# Minibinder design review: an L,D-TPase catalytic domain-containing protein

The target is an L,D-TPase catalytic domain-containing protein from the Terrabacteria group.

Target sequence: MISGGMEVEVAEDEPWIDVDLSDQMVYAYVGRELVNSFLVSTGTWRTPTVTGQYRIYVKYRYTDMAGPGYYLPDVPYTMYFYKGYGLHGTYWHNNFGTPMSHGCINLRTEDAAWLFDFASVGTLVNIHD

Starting binder: DELEVDEEDYKIFLKALFKIYEDLMNGNLSKEEAKKLARKLFKKYPNELMYMMMNRDIMMAYYEEYLKQ

Co-folded model of the target and the binder:
Amino acid sequence: MISGGMEVEVAEDEPWIDVDLSDQMVYAYVGRELVNSFLVSTGTWRTPTVTGQYRIYVKYRYTDMAGPGYYLPDVPYTMYFYKGYGLHGTYWHNNFGTPMSHGCINLRTEDAAWLFDFASVGTLVNIHD
Amino acid sequence: DELEVDEEDYKIFLKALFKIYEDLMNGNLSKEEAKKLARKLFKKYPNELMYMMMNRDIMMAYYEEYLKQ
């Protein structure tokens, strides 16, 4: 399957995630079948969401996100796929459809919940323009 | 339209958040205490939280200055 100009090689029953940065959409697939989609907020032009193919390496129902000077407790339904970048629920804005983040993919918390149950550690995340 | 925040309110928000972060990292607050304080702060300053999340480079500049104090 080709998505964003890239070959996506998945089994017919394999769940995977497609992130379209241009649309601000996350699409959930099983093989070639689209099973759900969500309006999201990805990285701003100054801090863009990385493109490429990644695999979720850890999932947290709740995780604190912290760095020098900032602290965000209990970010819900977090799925990290590359370094500190992940897909997660969001309690600090409702501006989905507009790039808002520092590189993560912000979902409405209920949408993140669905995606969290859908995906596993190892699930492909294909990110493209 | 660009999100705008009052600079003095933003500084108050950041200073409170930096203190929560520092006290957590130094062991002066438990995680539970830090979460309660952060939730109160974010409820009071929701636009400032949103602005900070959109402008982390600006927040980082304030944090570096805070550490010099």
């Amino acid at each position: 399957m080709i998505s964003g100009g890239m070959e996506v090689e998945v089994a017919e029953d394999e769940p995977w995630i497609d992130v379209d940065l241009s649309d601000q959409m996350v699409y959930a697939y099983v093989g070639r079948e689209l099973v759900n989609s969500f309006l999201v907020s990805t990285g701003t032009w100054r801090t863009p969401t990385v493109t490429g193919q990644y695999r979720i390496y850890v999932k947290y129902r709740y995780t604190d996100m912290a760095g020098p000077g900032y602290y965000l407790p209990d970010v819900p339904y977090t799925m990290y796929f590359y370094k500190g970048y992940g897909l997660h629920g969001t309690y600090w804005h409702n501006n989905f459809g507009t790039p808002m983040s520092h590189g993560c993919i912000n979902l409405r918390t209920e949408d993140a919940a669905w995606l969290f149950d859908f995906a596993s550690v190892g699930t492909l995340v294909n990110i493209h323009d | 339209d660009e999100l705008e925040v009052d600079e003095e309110d933003y500084k108050i928000f950041l200073k409170a958040l930096f203190k929560i972060y520092e006290d957590l990292m130094n062991g002066n607050l438990s995680k539970e205490e830090a979460k309660k304080l952060a939730r109160k702060l974010f409820k009071k300053y929701p636009n400032e939280l949103m602005y900070m999340m959109m402008n982390r480079d600006i927040m980082m500049a304030y944090y570096e200055e805070y550490l010099k104090q």

All structures and changes in binding described here are computed predictions, not experimental observations.

## Helix 4 and the target's Pro68–Tyr70 stretch

With M59Q, the binder ends up with better predicted binding than the starting design. In helix 4, Met59 rests against the target's Tyr70, whereas Gln59 hydrogen-bonds to the backbone of target Pro68 and Gly69. An amide probably suits this loop because it can pair with exposed backbone groups. This variant becomes the current lead.

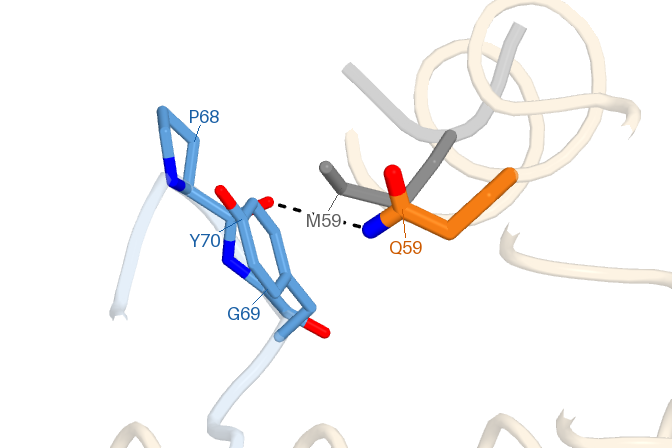
M59Q beside target Pro68, Gly69 and Tyr70, with the old side chain in gray, the new one in orange and target residues in blue. Dashes in these pictures mark polar contacts in a single prediction; the discussion ignores those that don't recur across predictions.

R56M, compared with the current lead, is predicted to preserve affinity. Methionine lies against target Tyr70 and His102 as arginine does, suggesting that a long, flexible chain matters more here than a charge. The lead keeps Arg56.

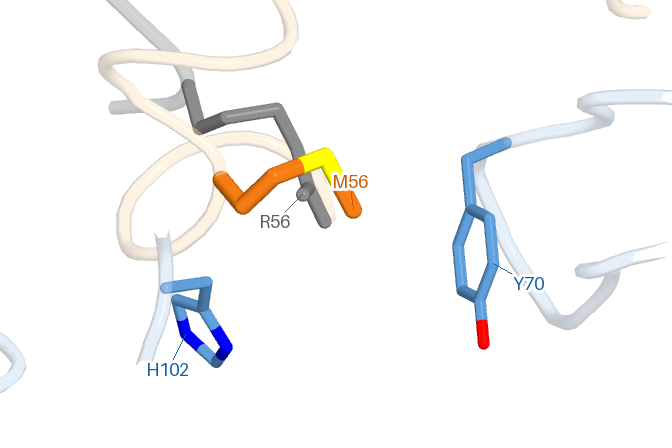
R56M beside target Tyr70 and His102.

## The target's acidic patch and aromatic side chains

For the variant combining K31R, K35W and R56F, predicted affinity falls sharply, and the binder cannot be placed reliably on the target. In the lead, Lys31 pairs with target Asp64, and Lys35 with Asp64 and Asp74. Tryptophan cannot form such salt bridges, a plausible cost, but this step does not separate the substitutions.

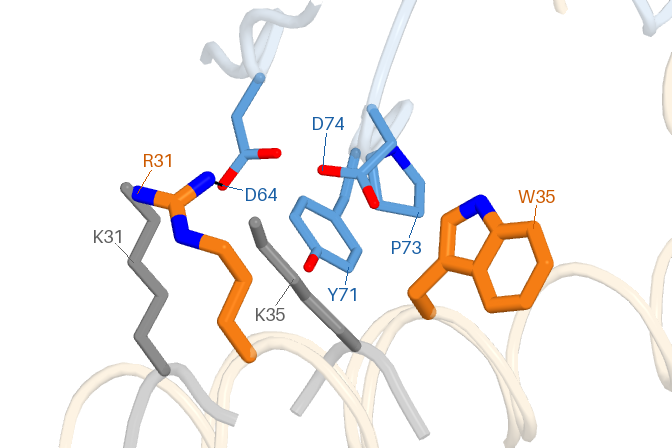
K35W and K31R with target Asp64, Tyr71, Pro73 and Asp74.

Carrying L49V, the binder is expected to bind far worse than the current lead. Leu49, in helix 3, touches target Tyr91 and Trp92, while valine reaches only Trp92. The shorter, β-branched side chain probably leaves this aromatic surface poorly covered.

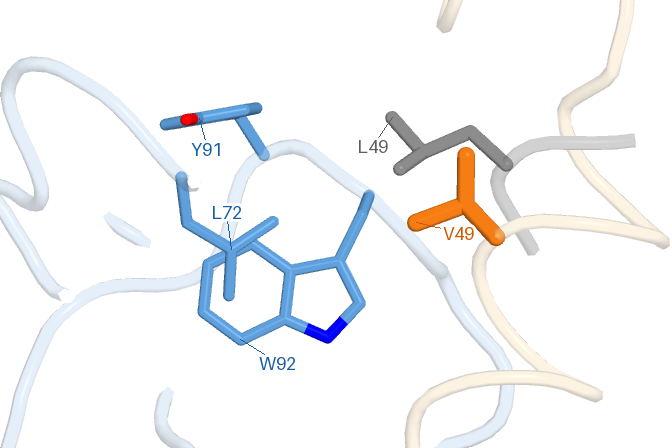
L49V with target Leu72, Tyr91 and Trp92.

As for F18I, K31M and A38E together, predicted binding ends up far worse, with no dependable model of the complex. In the lead, Phe18 covers target Gly69, Lys31 pairs with Asp64, and Ala38 sits against Tyr71 and Pro73. Losing the ring, removing the positive charge or crowding a glutamate into alanine's place could each contribute.

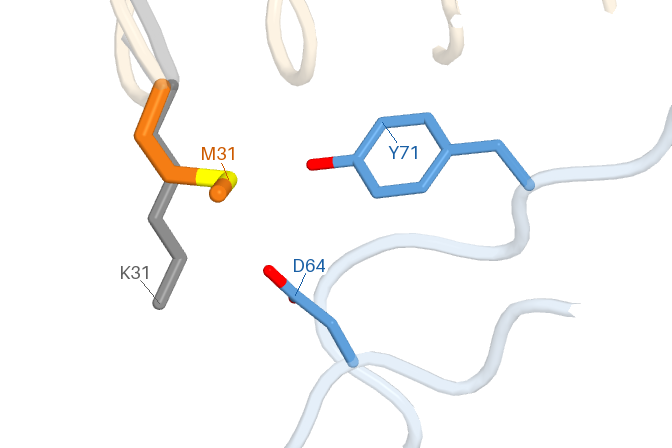
K31M near target Asp64 and Tyr71, with the variant laid onto the earlier design's pose.

## Around the target's Tyr70 and Tyr71

R56I is predicted to reduce affinity relative to the current lead. Isoleucine still meets target Tyr70 and His102, so its own contacts do not explain the drop. Its branched shape may shift the fit, since the binder's Tyr21 leaves target Pro68 and Gly69 and picks up Tyr71.

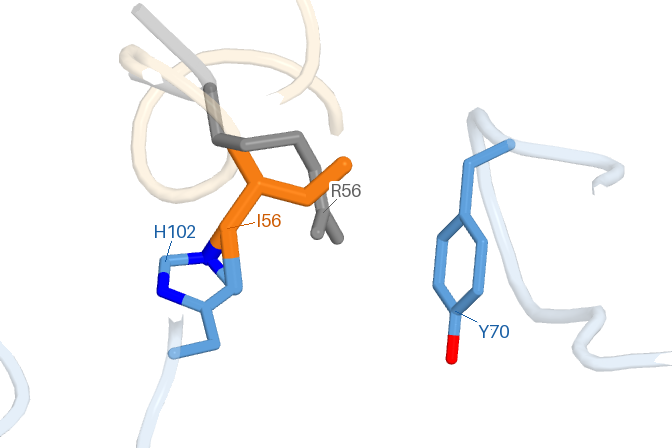
R56I beside target Tyr70 and His102.

For the L17F, K31A and R39H variant, computed affinity falls. Phe17 adds contact with target Tyr71 to leucine's contact with Tyr70. However, Ala31 gives up the salt bridge to target Asp64, and His39 trades the one to Asp74 for a hydrogen bond and packing. Weaker charge pairing may be responsible, though the larger ring at position 17 could also be a burden.

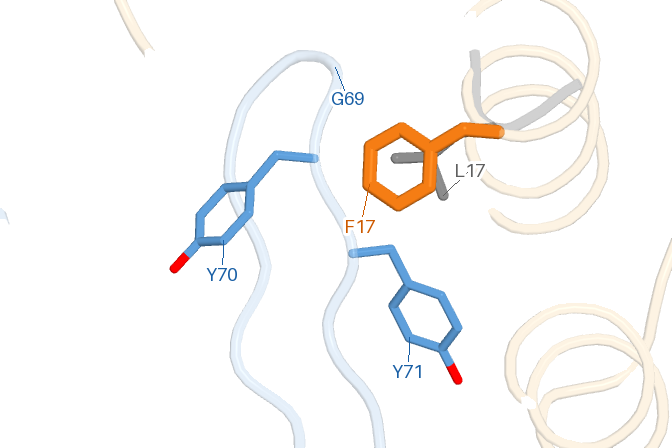
L17F with target Gly69, Tyr70 and Tyr71.

Carrying Q59A, the binder is modelled as binding worse than the current lead. Alanine only grazes target Gly69 and cannot make glutamine's hydrogen bonds to the Pro68 and Gly69 backbone. This supports the inference that those bonds underlie the gain from M59Q.

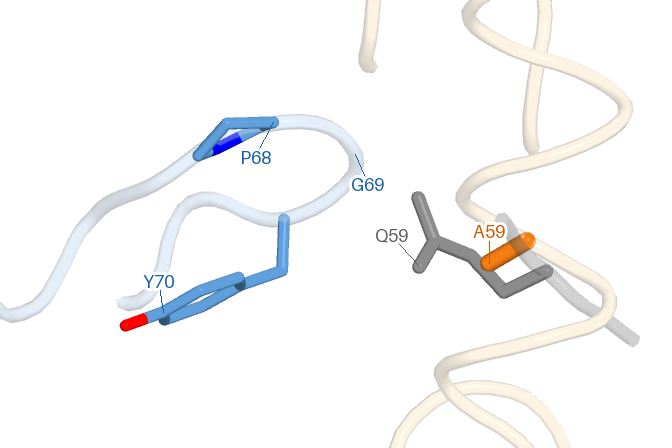
Q59A with target Pro68, Gly69 and Tyr70.

With Y21Q, M53I and R56Y, the binder ends up far worse in predicted binding, and its placement is uncertain. The lead's Tyr21 lies across target Gly67, Pro68 and Gly69, its Met53 against Leu72 and Trp92, and its Arg56 against Tyr70 and His102. All these surfaces are disturbed at once, so no single substitution can be blamed.

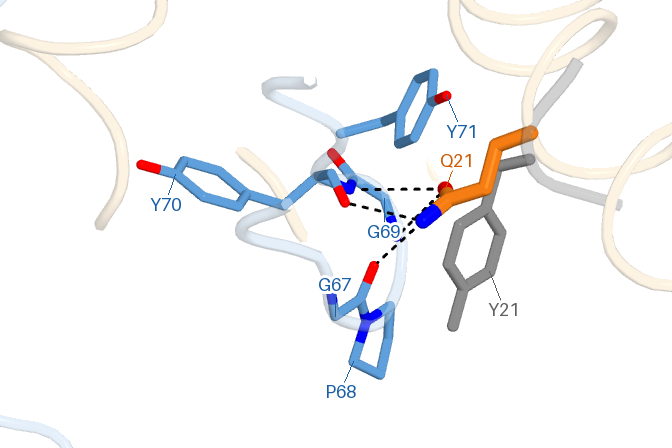
Y21Q along the target stretch from Gly67 to Tyr71.

## The target's Asp64, Asp74 and His102

The combination of L17V, K35E and Q59R is predicted to reduce affinity greatly. Val17 still touches target Tyr70, and Arg59 retains the backbone hydrogen bonds to Pro68 and Gly69. Glu35, however, puts a negative charge beside target Asp64 and Asp74, where lysine forms salt bridges. Repulsion is the likeliest cause, although it is not isolated, and a new salt bridge from binder Asp57 to target Arg46 does not rescue the variant.

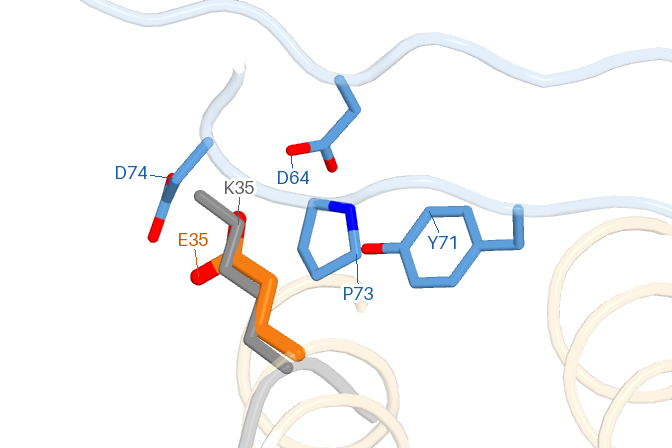
K35E with target Asp64, Tyr71, Pro73 and Asp74.

For the R56N variant, predicted affinity falls below that of the current lead. Asparagine keeps contact with target His102 but loses Tyr70, and a new hydrogen bond from the binder's Met53 backbone to His102 does not compensate. Taken with methionine and isoleucine, this suggests that position 56 needs both reach and flexibility.

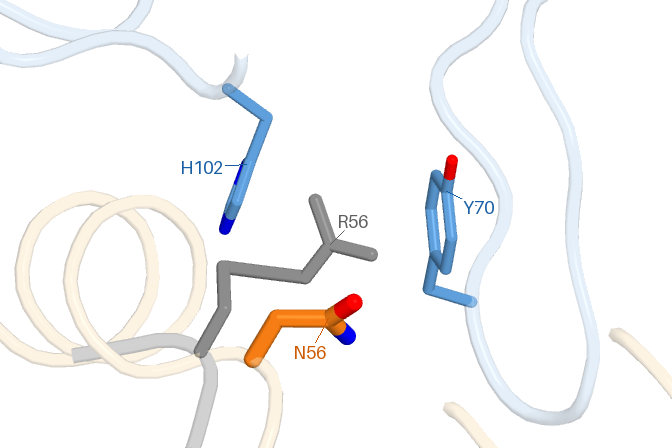
R56N beside target Tyr70 and His102.

## Helices 3 and 1 at the target's Trp92 loop and Tyr71 strand

Carrying L49Y, the binder is predicted to bind far worse than the current lead. No trustworthy complex emerges, so the new contacts are unknown. Tyrosine may be too bulky or polar for leucine's place against target Tyr91 and Trp92. Since valine also fares badly, the site appears to demand a close fit.

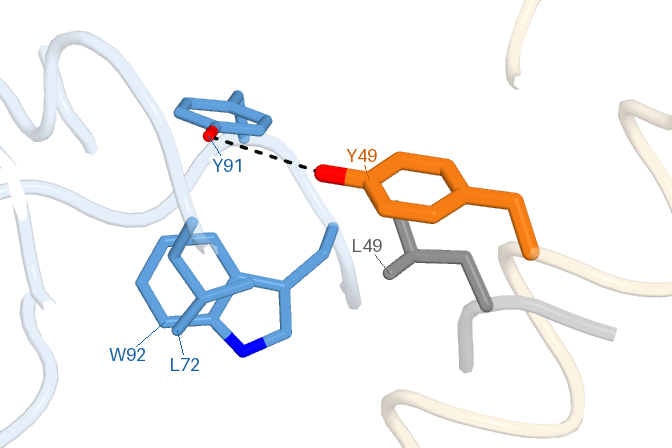
L49Y with target Leu72, Tyr91 and Trp92.

As for A16G, L17E and M50E together, the binder ends up with better predicted binding. Position 16 has no stable target contact before or after. Glu17 keeps leucine's contact with target Tyr70, adds Tyr71 and hydrogen-bonds to the Tyr71 backbone. Met50 lies against target His93 and Asn95, while Glu50 lies against Trp92 and His93 and hydrogen-bonds to Asn95. The new polar contacts plausibly help, though this step cannot divide the credit. All three substitutions join Gln59 in the current lead.

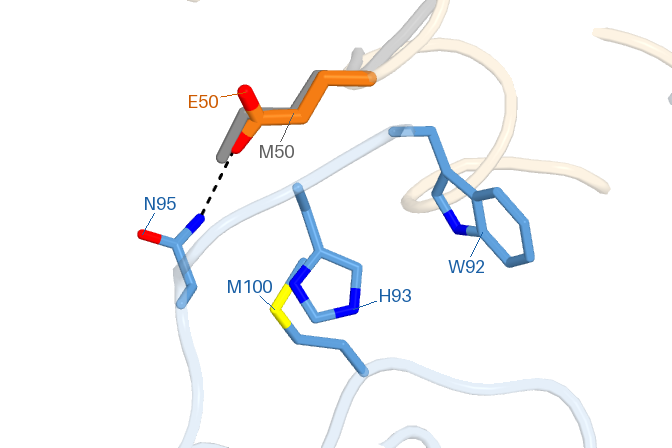
M50E with target Trp92, His93, Asn95 and Met100.

E50T, compared with this new lead, is predicted to preserve affinity. Threonine stays against target His93 and hydrogen-bonds to the Trp92 backbone instead of Asn95. Neither the negative charge nor that particular partner seems essential. The lead retains Glu50.

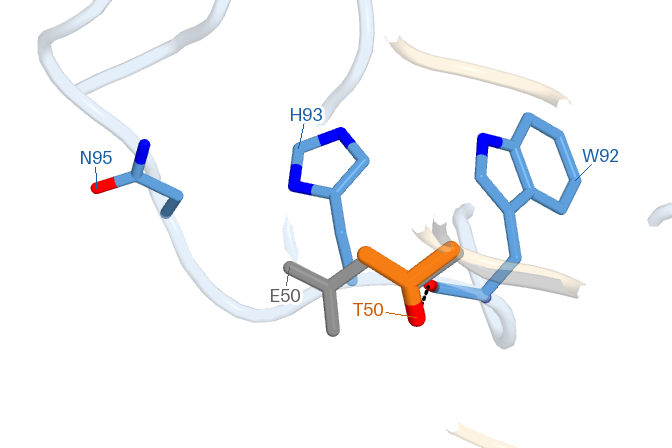
E50T with target Trp92, His93 and Asn95.

For the E17F variant, modelled affinity falls. Phenylalanine still contacts target Tyr70 and Tyr71, but its ring cannot replace the hydrogen bond to the strand's backbone. The binder's Gln59 and Met60 also lose their contacts with target Pro68, as in the earlier variant containing Phe17. Glutamate therefore seems to offer a useful bond without unsettling helix 4.

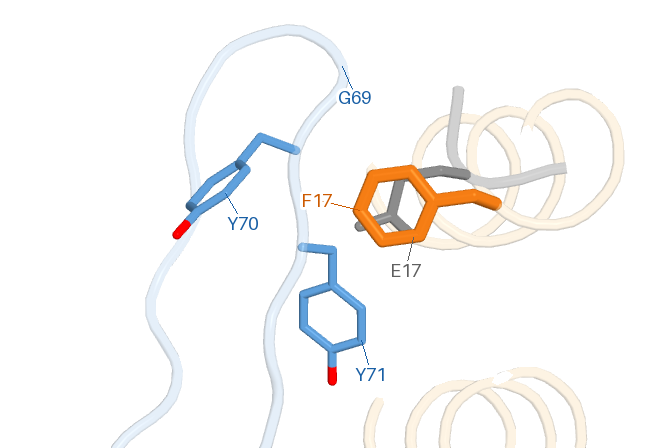
E17F with target Gly69, Tyr70 and Tyr71.

## The binder's aromatic side chains

Carrying F18D, F42M and Y63R, the binder is expected to bind far worse than the current lead, and no reliable bound arrangement is found. In the lead, Phe18 meets target Gly69, Tyr63 covers Pro68 and Gly69, and Phe42 sits among Leu72, Pro73 and Tyr91. Replacing these rings probably removes much nonpolar packing, but their separate shares are unknown.

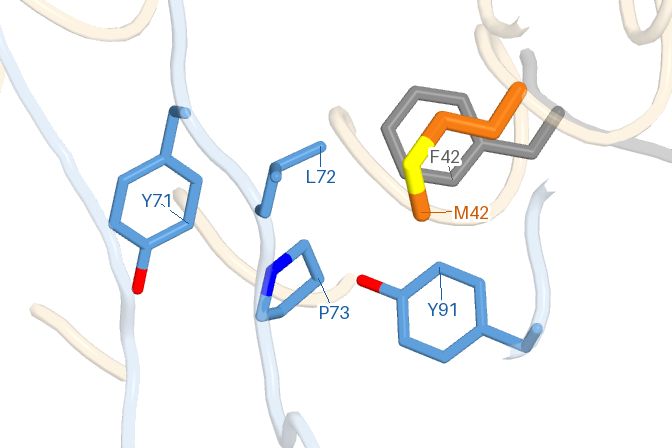
F42M with target Tyr71, Leu72, Pro73 and Tyr91.

With Y63T alone, predicted binding ends up far worse, again without a credible placement. Aromatic rings pack well against proline and the exposed backbone at glycine, and threonine is probably too small to cover target Pro68 and Gly69 as the binder's Tyr63 does.

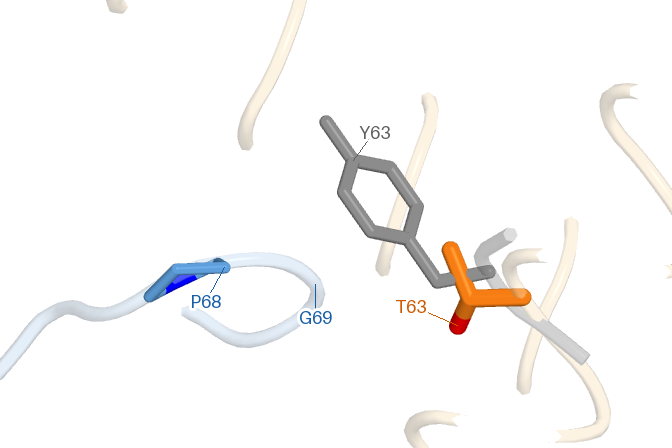
Y63T beside target Pro68 and Gly69.

## Helix 2 and the target's Pro73

K35I, compared with the current lead, is predicted to reduce affinity sharply. Isoleucine maintains contact with target Pro73 but loses the salt bridges to Asp64 and Asp74. This step isolates position 35 and points to a need for positive charge, consistent with the variants containing tryptophan or glutamate there.

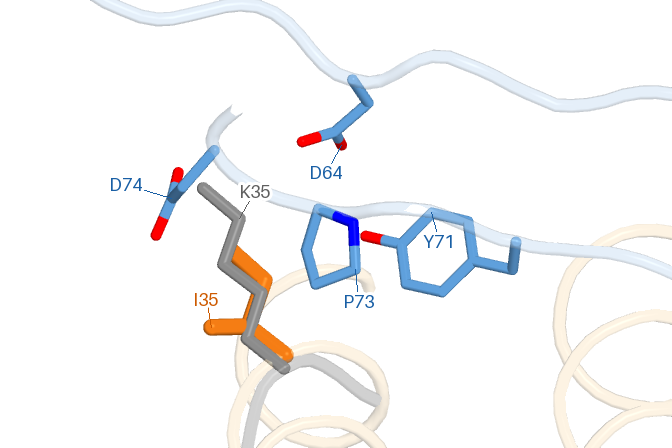
K35I with target Asp64, Tyr71, Pro73 and Asp74.

For the A38S variant, predicted affinity rises. Alanine touches target Tyr71 and Pro73, while serine touches only Pro73 and shows no hydrogen bond to the target. The binder's Tyr21 gains contact with target Tyr70, and its Glu17 and Ile20 stop packing against Tyr71. A small adjustment of fit is possible, but the contacts do not clearly explain the gain. Ser38 is kept.

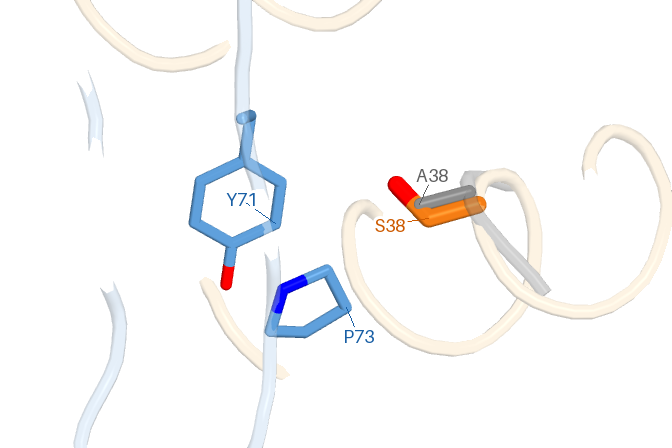
A38S beside target Tyr71 and Pro73.

## The interface as a whole

The best design carries A16G, L17E, A38S, M50E and M59Q. It is predicted to bind far better than the starting design, and its interface is modelled with confidence.

Final binder: DELEVDEEDYKIFLKGEFKIYEDLMNGNLSKEEAKKLSRKLFKKYPNELEYMMMNRDIQMAYYEEYLKQ

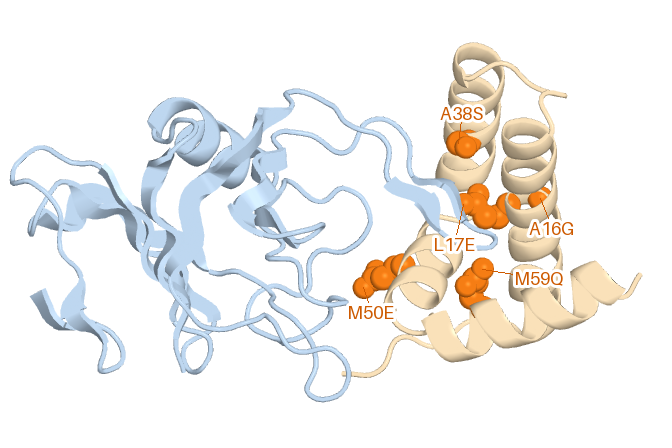
The final complex, with the target in pale blue, the binder in pale orange and side chains that differ from the start as orange spheres.

The predictions favor polar side chains that reach the target's backbone: Gln59 at Pro68 and Gly69, and Glu17 at Tyr71. They also favor positive charge facing target Asp64 and Asp74. The evidence is clearest for binder Lys35, since Lys31 and Arg39 change only alongside other residues.

For packing, the predictions favor an aromatic ring at binder position 63, over target Pro68 and Gly69, and leucine at 49, against target Tyr91 and Trp92. The binder's Phe18, Tyr21, Phe42 and Met53 also look worth keeping, though none is tested alone. Position 56 does best with a long, flexible arginine or methionine, position 50 accepts glutamate or threonine as a hydrogen-bonding partner, and position 38 prefers serine to alanine.

The changes to avoid, by these predictions, are removing or reversing the charge at 35, shrinking or enlarging Leu49, shortening Gln59, placing a short or β-branched residue at 56, putting phenylalanine at 17, and giving up the ring at 63.